# A nanobody against the molybdopterin synthase sulfur carrier subunit

The target is the sulfur carrier subunit of molybdopterin synthase from Alphaproteobacteria, and the binder is a 125-residue nanobody. All structures and binding effects described here come from computation, and none has been measured.

Target sequence: MKIIYFSWVRERIGINHEIINLPKDINNIEKLLDFLSHKGSGYKDALSNKKVLKFSVNFEFVDITHKIKNDDEIAIFPPVTGG

Starting nanobody: QVQLQESGGGTVQPGGSLKLSCSAAPEIASNILYMGWFRQAPGQEREFVAGIVAEDGFTYYADSVKGRFTISRDNAMNAVYLQMNSVKAEDTAVYYCAAIVLLHPGSPAYLKRYWGQGTQVTVSS

Residues are numbered sequentially along each chain, not by an antibody numbering scheme.

The starting design engages the target with all three CDRs. In CDR1, L33 and Y34 rest on a hydrophobic surface that includes target F6 and F77. CDR2 lies alongside, with V53, F58 and Y60 spread over target K2, I4, H17 and E73, and E55 paired with target R10. In CDR3, I100 and L111 cover target F61 and F77, while A109 and Y110 meet the target's C-terminal tail. Framework F38 sits against target N58 and F59.

Each step mutates the template, meaning the best design so far, and is judged against it. Mutations are always in the nanobody.

## CDR3 beside target E60

Step 1 is R113N, which is predicted to strengthen binding. The arginine forms a salt bridge with target E60, hydrogen-bonds to the backbone of target F59 and leans on target F61. Asparagine keeps the backbone bond and the F61 contact, and meets E60 through a neutral hydrogen bond. Nanobody W115 also comes to rest against E60. The shorter side chain may satisfy the same partners while leaving room for the tryptophan. R113N enters the template.

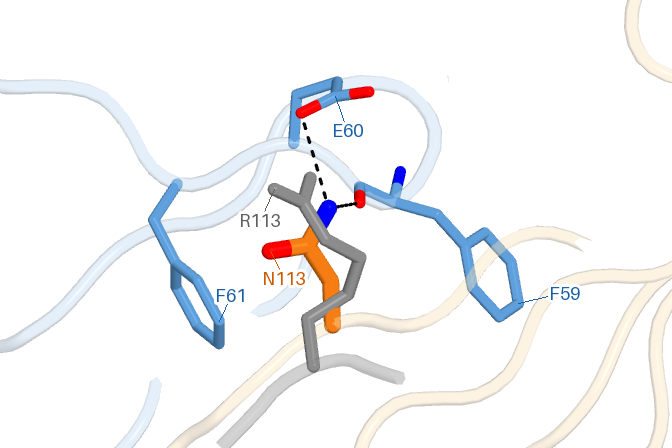
R113N beside target F59, E60 and F61, with the old side chain in gray, the new one in orange and target residues in blue. Here and below, any dashes link polar atoms that lie close in one sampled model; the text follows the consensus of the predictions, so the two can differ.

## CDR2 between target F6, R10 and N16

With E55Y, step 2, predicted binding is improved. The glutamate's contribution is a salt bridge to R10, on a target helix. Tyrosine gives up that charge pairing but lies against target F6, R10 and N16, and hydrogen-bonds to the backbone of target Y5 and N16. An exposed salt bridge competes with water and is often worth little, whereas a ring that buries surface and anchors its hydroxyl plausibly gains more. The mutation is kept.

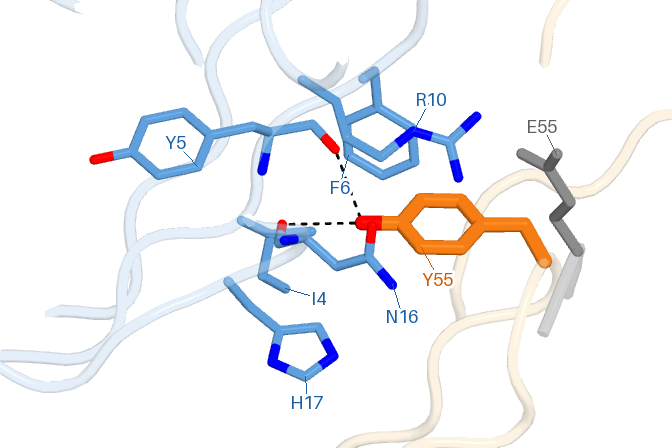
E55Y among target Y5, F6, R10 and N16.

## CDR1 and the surface around target F59

Step 3, Y34K, brings a predicted gain. In the template, the tyrosine touches target I4, F6, F59, E73 and A75 and hydrogen-bonds to target S56. Lysine retains the F6 and F59 contacts and forms a salt bridge with E73, while nanobody F58 picks up a contact with I4. Lysine's hydrocarbon stem can lie along aromatic rings with its charge pointing elsewhere. The benefit could come from the new ion pair, or from a slimmer side chain letting its neighbours settle. K34 is carried forward.

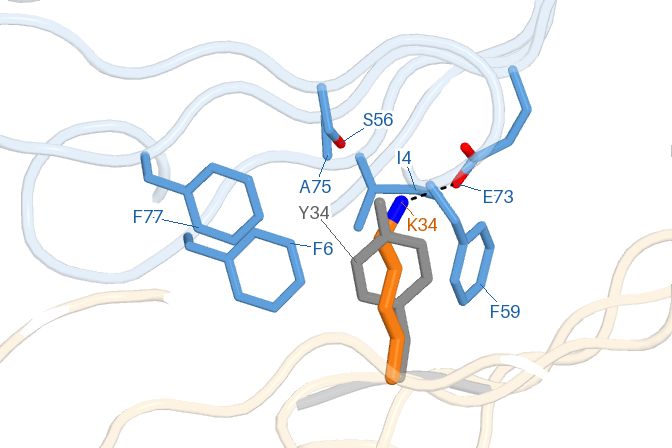
Y34K with target I4, F6, S56, F59, E73 and A75.

The G36E variant of step 4 is expected to be a much weaker binder. The glycine only grazes target F59, and the variant cannot be placed on the target with confidence, so its contacts are unknown. A likely explanation is that the absence of a side chain leaves room for F59. Glutamate would add bulk and a poorly solvated charge beside that ring, not far from acidic target E73. The template keeps G36.

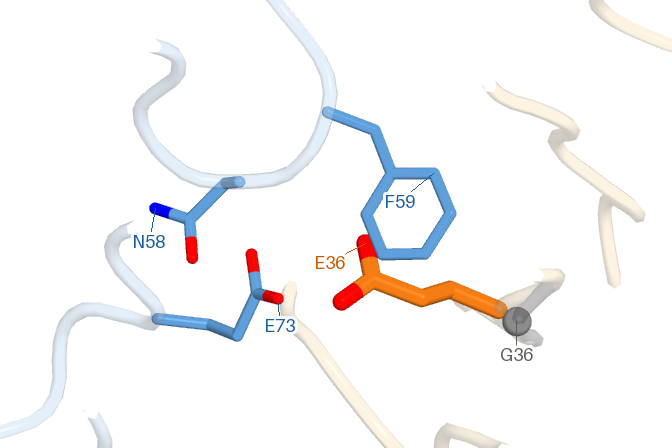
G36E, overlaid on the template's pose, near target N58, F59 and E73.

## Loop contacts along the target's strands and tail

Step 5 combines D56E+Y110N+L111N, and the predicted effect is strongly negative. No reliable binding mode emerges. In the template, D56 hydrogen-bonds to target N16 and H17, Y110 brushes target V80, and L111 nestles among target K54, F61, F77 and V80. Placing a polar amide in the leucine's largely hydrophobic site is an obvious suspect, although lengthening D56 could also spoil its hydrogen bonds. The effects cannot be separated, and all three mutations are dropped.

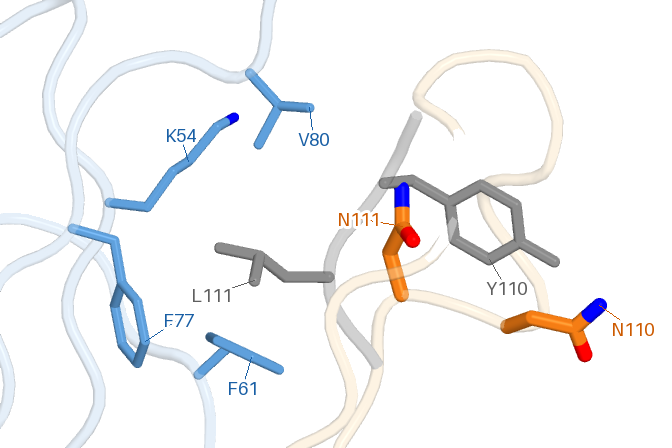
L111N and Y110N, overlaid on the template's pose, with target K54, F61, F77 and V80.

F58M, in step 6, is predicted to weaken binding greatly. The phenylalanine lies across target I4 and H17, and with methionine the position of the nanobody becomes uncertain. Both residues are hydrophobic, so the result suggests that shape matters here: a flat, rigid ring can cover an isoleucine and a histidine in a way that a flexible chain may not. F58 stays.

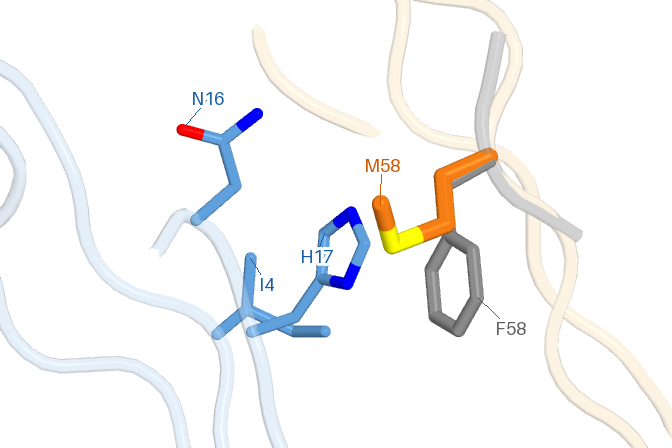
F58M, overlaid on the template's pose, next to target I4, N16 and H17.

Step 7 makes Y60L, a large predicted loss. The tyrosine spans target K2, I4 and E73 and donates a hydrogen bond to E73. The leucine variant yields no trustworthy complex. Leucine is shorter, branched and without a hydroxyl, so it probably can neither cover the same stretch of the target's strands nor bond to the glutamate. The template is unchanged.

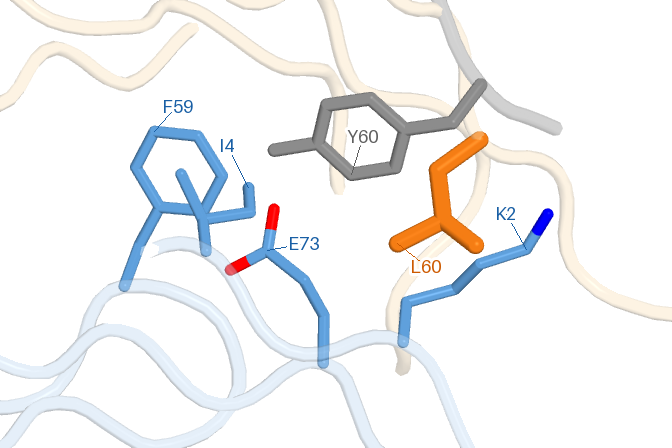
Y60L with target K2, I4, F59 and E73.

For Y55Q+A99I+A109G, step 8, predicted binding is reduced. Glutamine at 55 still touches target F6 and hydrogen-bonds to target R10, but the tyrosine's bonds to the backbone of target Y5 and N16 are gone. Nearby, nanobody D56 loses its hydrogen bond to target H17. The other two sites are peripheral: residue 99 skims target F59 before and after, and residue 109 goes from light contact with target V80 and G82 to V80 alone. The contacts point toward position 55, though this step does not isolate it. None of the three is retained.

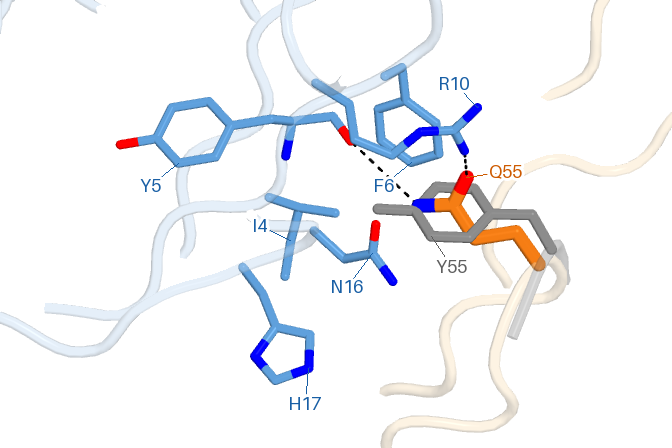
Y55Q among target Y5, F6, R10, N16 and H17.

Step 9, L33Y+S107T+A109D, is expected to give a far weaker binder. The variant has no well-defined placement on the target. L33 sits against target F6 and F77, where a larger ring with a polar tip may not fit. S107 and A109 only skirt the tail, at target G82 and V80, but added branching or charge could disturb the CDR3 loop. Any of these could contribute, and the set is discarded.

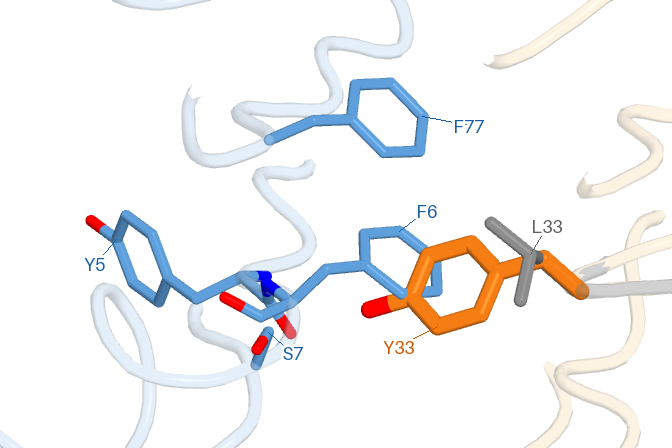
L33Y, overlaid on the template's pose, beside target F6 and F77.

Step 10 introduces F58Y+V101A+P108R, and the predicted effect is positive. Tyrosine at 58 preserves the ring and its contacts with target I4 and H17. Residue 101 has no persistent target contact as either valine or alanine, and residue 108 stays at the fringe of target G82. The new contact is elsewhere, between framework F48 and target E73. These contacts do not explain the gain well, and no single mutation can be credited. All three join the template.

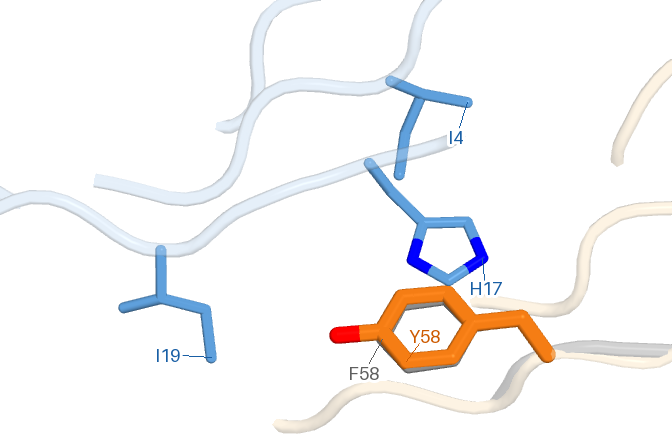
F58Y with target I4, H17 and I19.

## The neighbourhood of target E73

Predicted binding falls sharply with Y60R in step 11. The tyrosine's contacts with target K2, I4 and E73 give way to a complex too uncertain to interpret. Arginine could in principle pair with E73, but it would also bring positive charge close to target K2 and nanobody K34. Together with Y60L, this suggests that neither hydrophobicity nor hydrogen bonding alone replaces a ring tipped with a hydroxyl. Y60 remains.

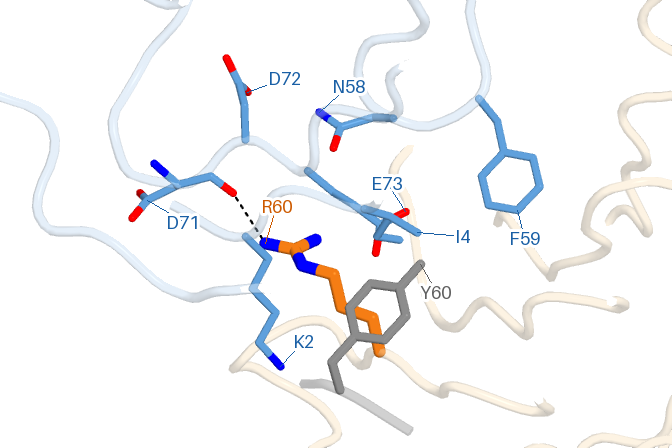
Y60R near target K2, I4, D71, D72 and E73.

After K34M, step 12, predicted binding is essentially unchanged. Methionine keeps the contacts with target F6 and F59, adds target A75 and gives up the salt bridge to E73. Elsewhere, framework R46 forms a salt bridge with target E60. The lysine's charge therefore appears dispensable, although the new contacts may be compensating for it. Lysine and methionine share a long, unbranched shape, which may be their advantage over the original tyrosine. The template keeps K34.

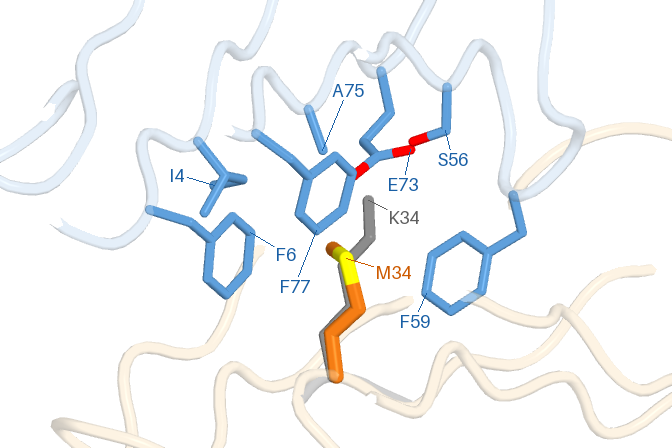
K34M with target F6, F59, E73 and A75.

In step 13, G36A+Y58H+Y60L produces a large predicted loss, and the modelled complex is unreliable. Alanine adds a methyl group where G36 approaches target F59, histidine puts a smaller, more polar ring over target I4 and H17, and leucine removes the hydrogen bond from Y60 to target E73. Y60L alone is strongly unfavorable in step 7 and could account for this result, so little can be concluded about the other two. None is adopted.

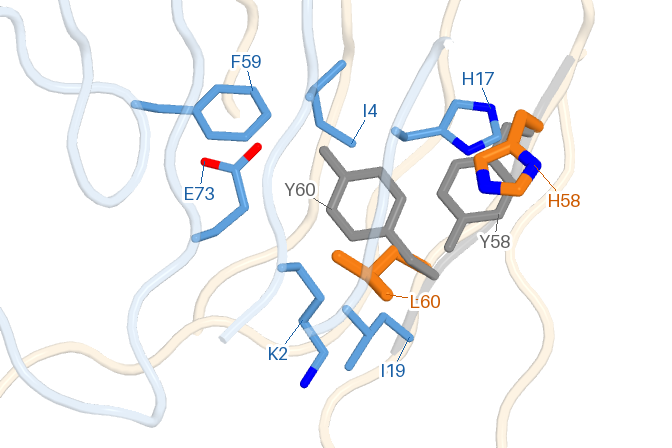
Y60L and Y58H, overlaid on the template's pose, with target K2, I4, H17 and E73.

## Position 55 and the target backbone

Step 14 tests Y55Q by itself, and it is predicted to weaken binding. Glutamine hydrogen-bonds to target R10 but loses the tyrosine's packing against target F6, R10 and N16, along with its bonds to the backbone of Y5 and N16. This supports the inference that Y55Q contributes to the loss in step 8. Like the original glutamate, a flexible polar side chain finds R10 and little else. The mutation is not kept.

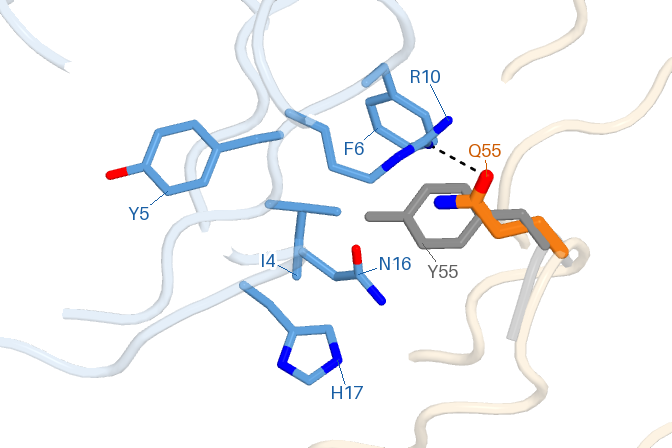
Y55Q with target Y5, F6, R10 and N16.

Y55L, step 15, also has a negative predicted effect. Where tyrosine contacts target F6, R10 and N16, leucine makes only glancing contact with R10. It seems too short to fill the site and has no polar group to offer the target backbone. The template again retains tyrosine.

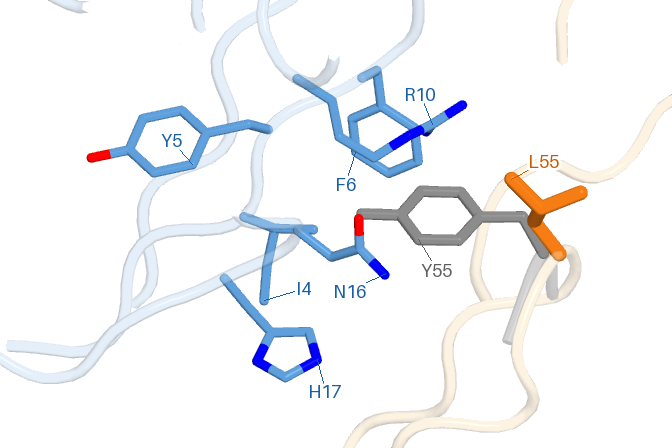
Y55L with target Y5, F6, R10 and N16.

The Y55W variant of step 16 is expected to be a weaker binder than the template. Tryptophan rests against target R10 and N16, but loses the F6 contact and the backbone hydrogen bonds. Aromatic character alone thus appears insufficient. The indole is wider, and its donor points in a different direction from the tyrosine hydroxyl. Y55 is left in place.

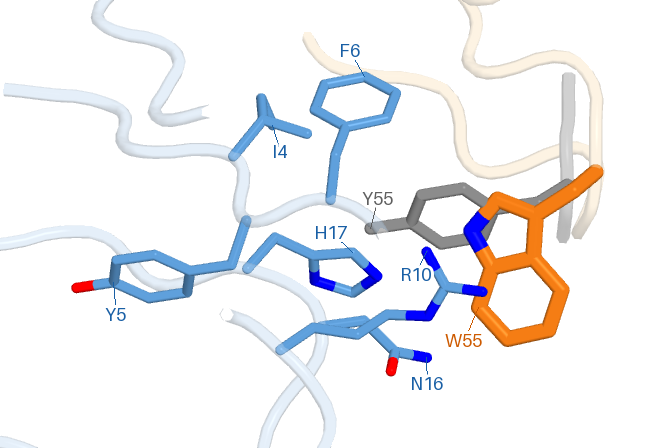
Y55W with target Y5, F6, R10 and N16.

## The resulting design

The best design is the template established in step 10, carrying Y34K+E55Y+F58Y+V101A+P108R+R113N. It is predicted to bind far more strongly than the starting nanobody, and its interface is modelled with confidence.

Final nanobody: QVQLQESGGGTVQPGGSLKLSCSAAPEIASNILKMGWFRQAPGQEREFVAGIVAYDGYTYYADSVKGRFTISRDNAMNAVYLQMNSVKAEDTAVYYCAAIALLHPGSRAYLKNYWGQGTQVTVSS

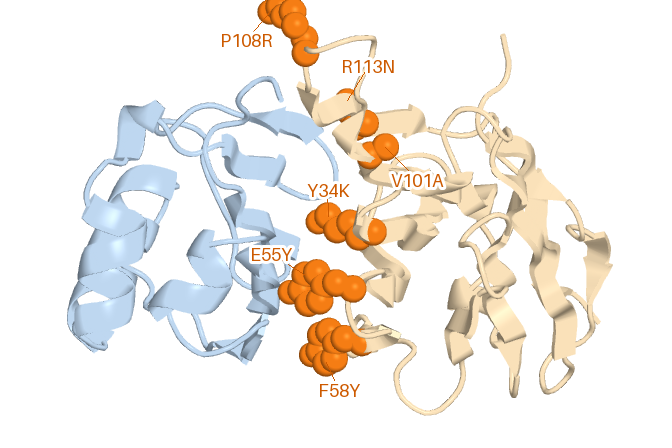
The whole final complex, with the target in pale blue, the nanobody in pale orange and side chains that differ from the start as orange spheres.

## What this target wants from a binder

The predictions favor hydrophobic cover for target F6, F59, F61 and F77, supplied here by nanobody L33, F38, I100 and L111. Variants that alter L33 or L111 fare much worse, though only tested in combination with other mutations. At position 34, a slender lysine or methionine suits the surface by target F6 and F59, and position 36 is best left as glycine.

In CDR2, the predictions favor three aromatic residues. Position 55 prefers tyrosine, which both fills the site by target F6 and R10 and bonds to the backbone of Y5 and N16. Position 58 accepts phenylalanine or tyrosine over target I4 and H17. Position 60 prefers tyrosine, spanning target K2 and I4 and bonding to E73. In CDR3, asparagine at 113 is favored over arginine beside target E60.

The changes to avoid, on these predictions, are replacing the CDR2 rings with aliphatic or flexible polar side chains, enlarging Y55 to tryptophan, and putting a bulky acid at position 36. Salt bridges should not be protected at the expense of fit: at both 55 and 113, predicted binding improves when one gives way to well-placed neutral contacts.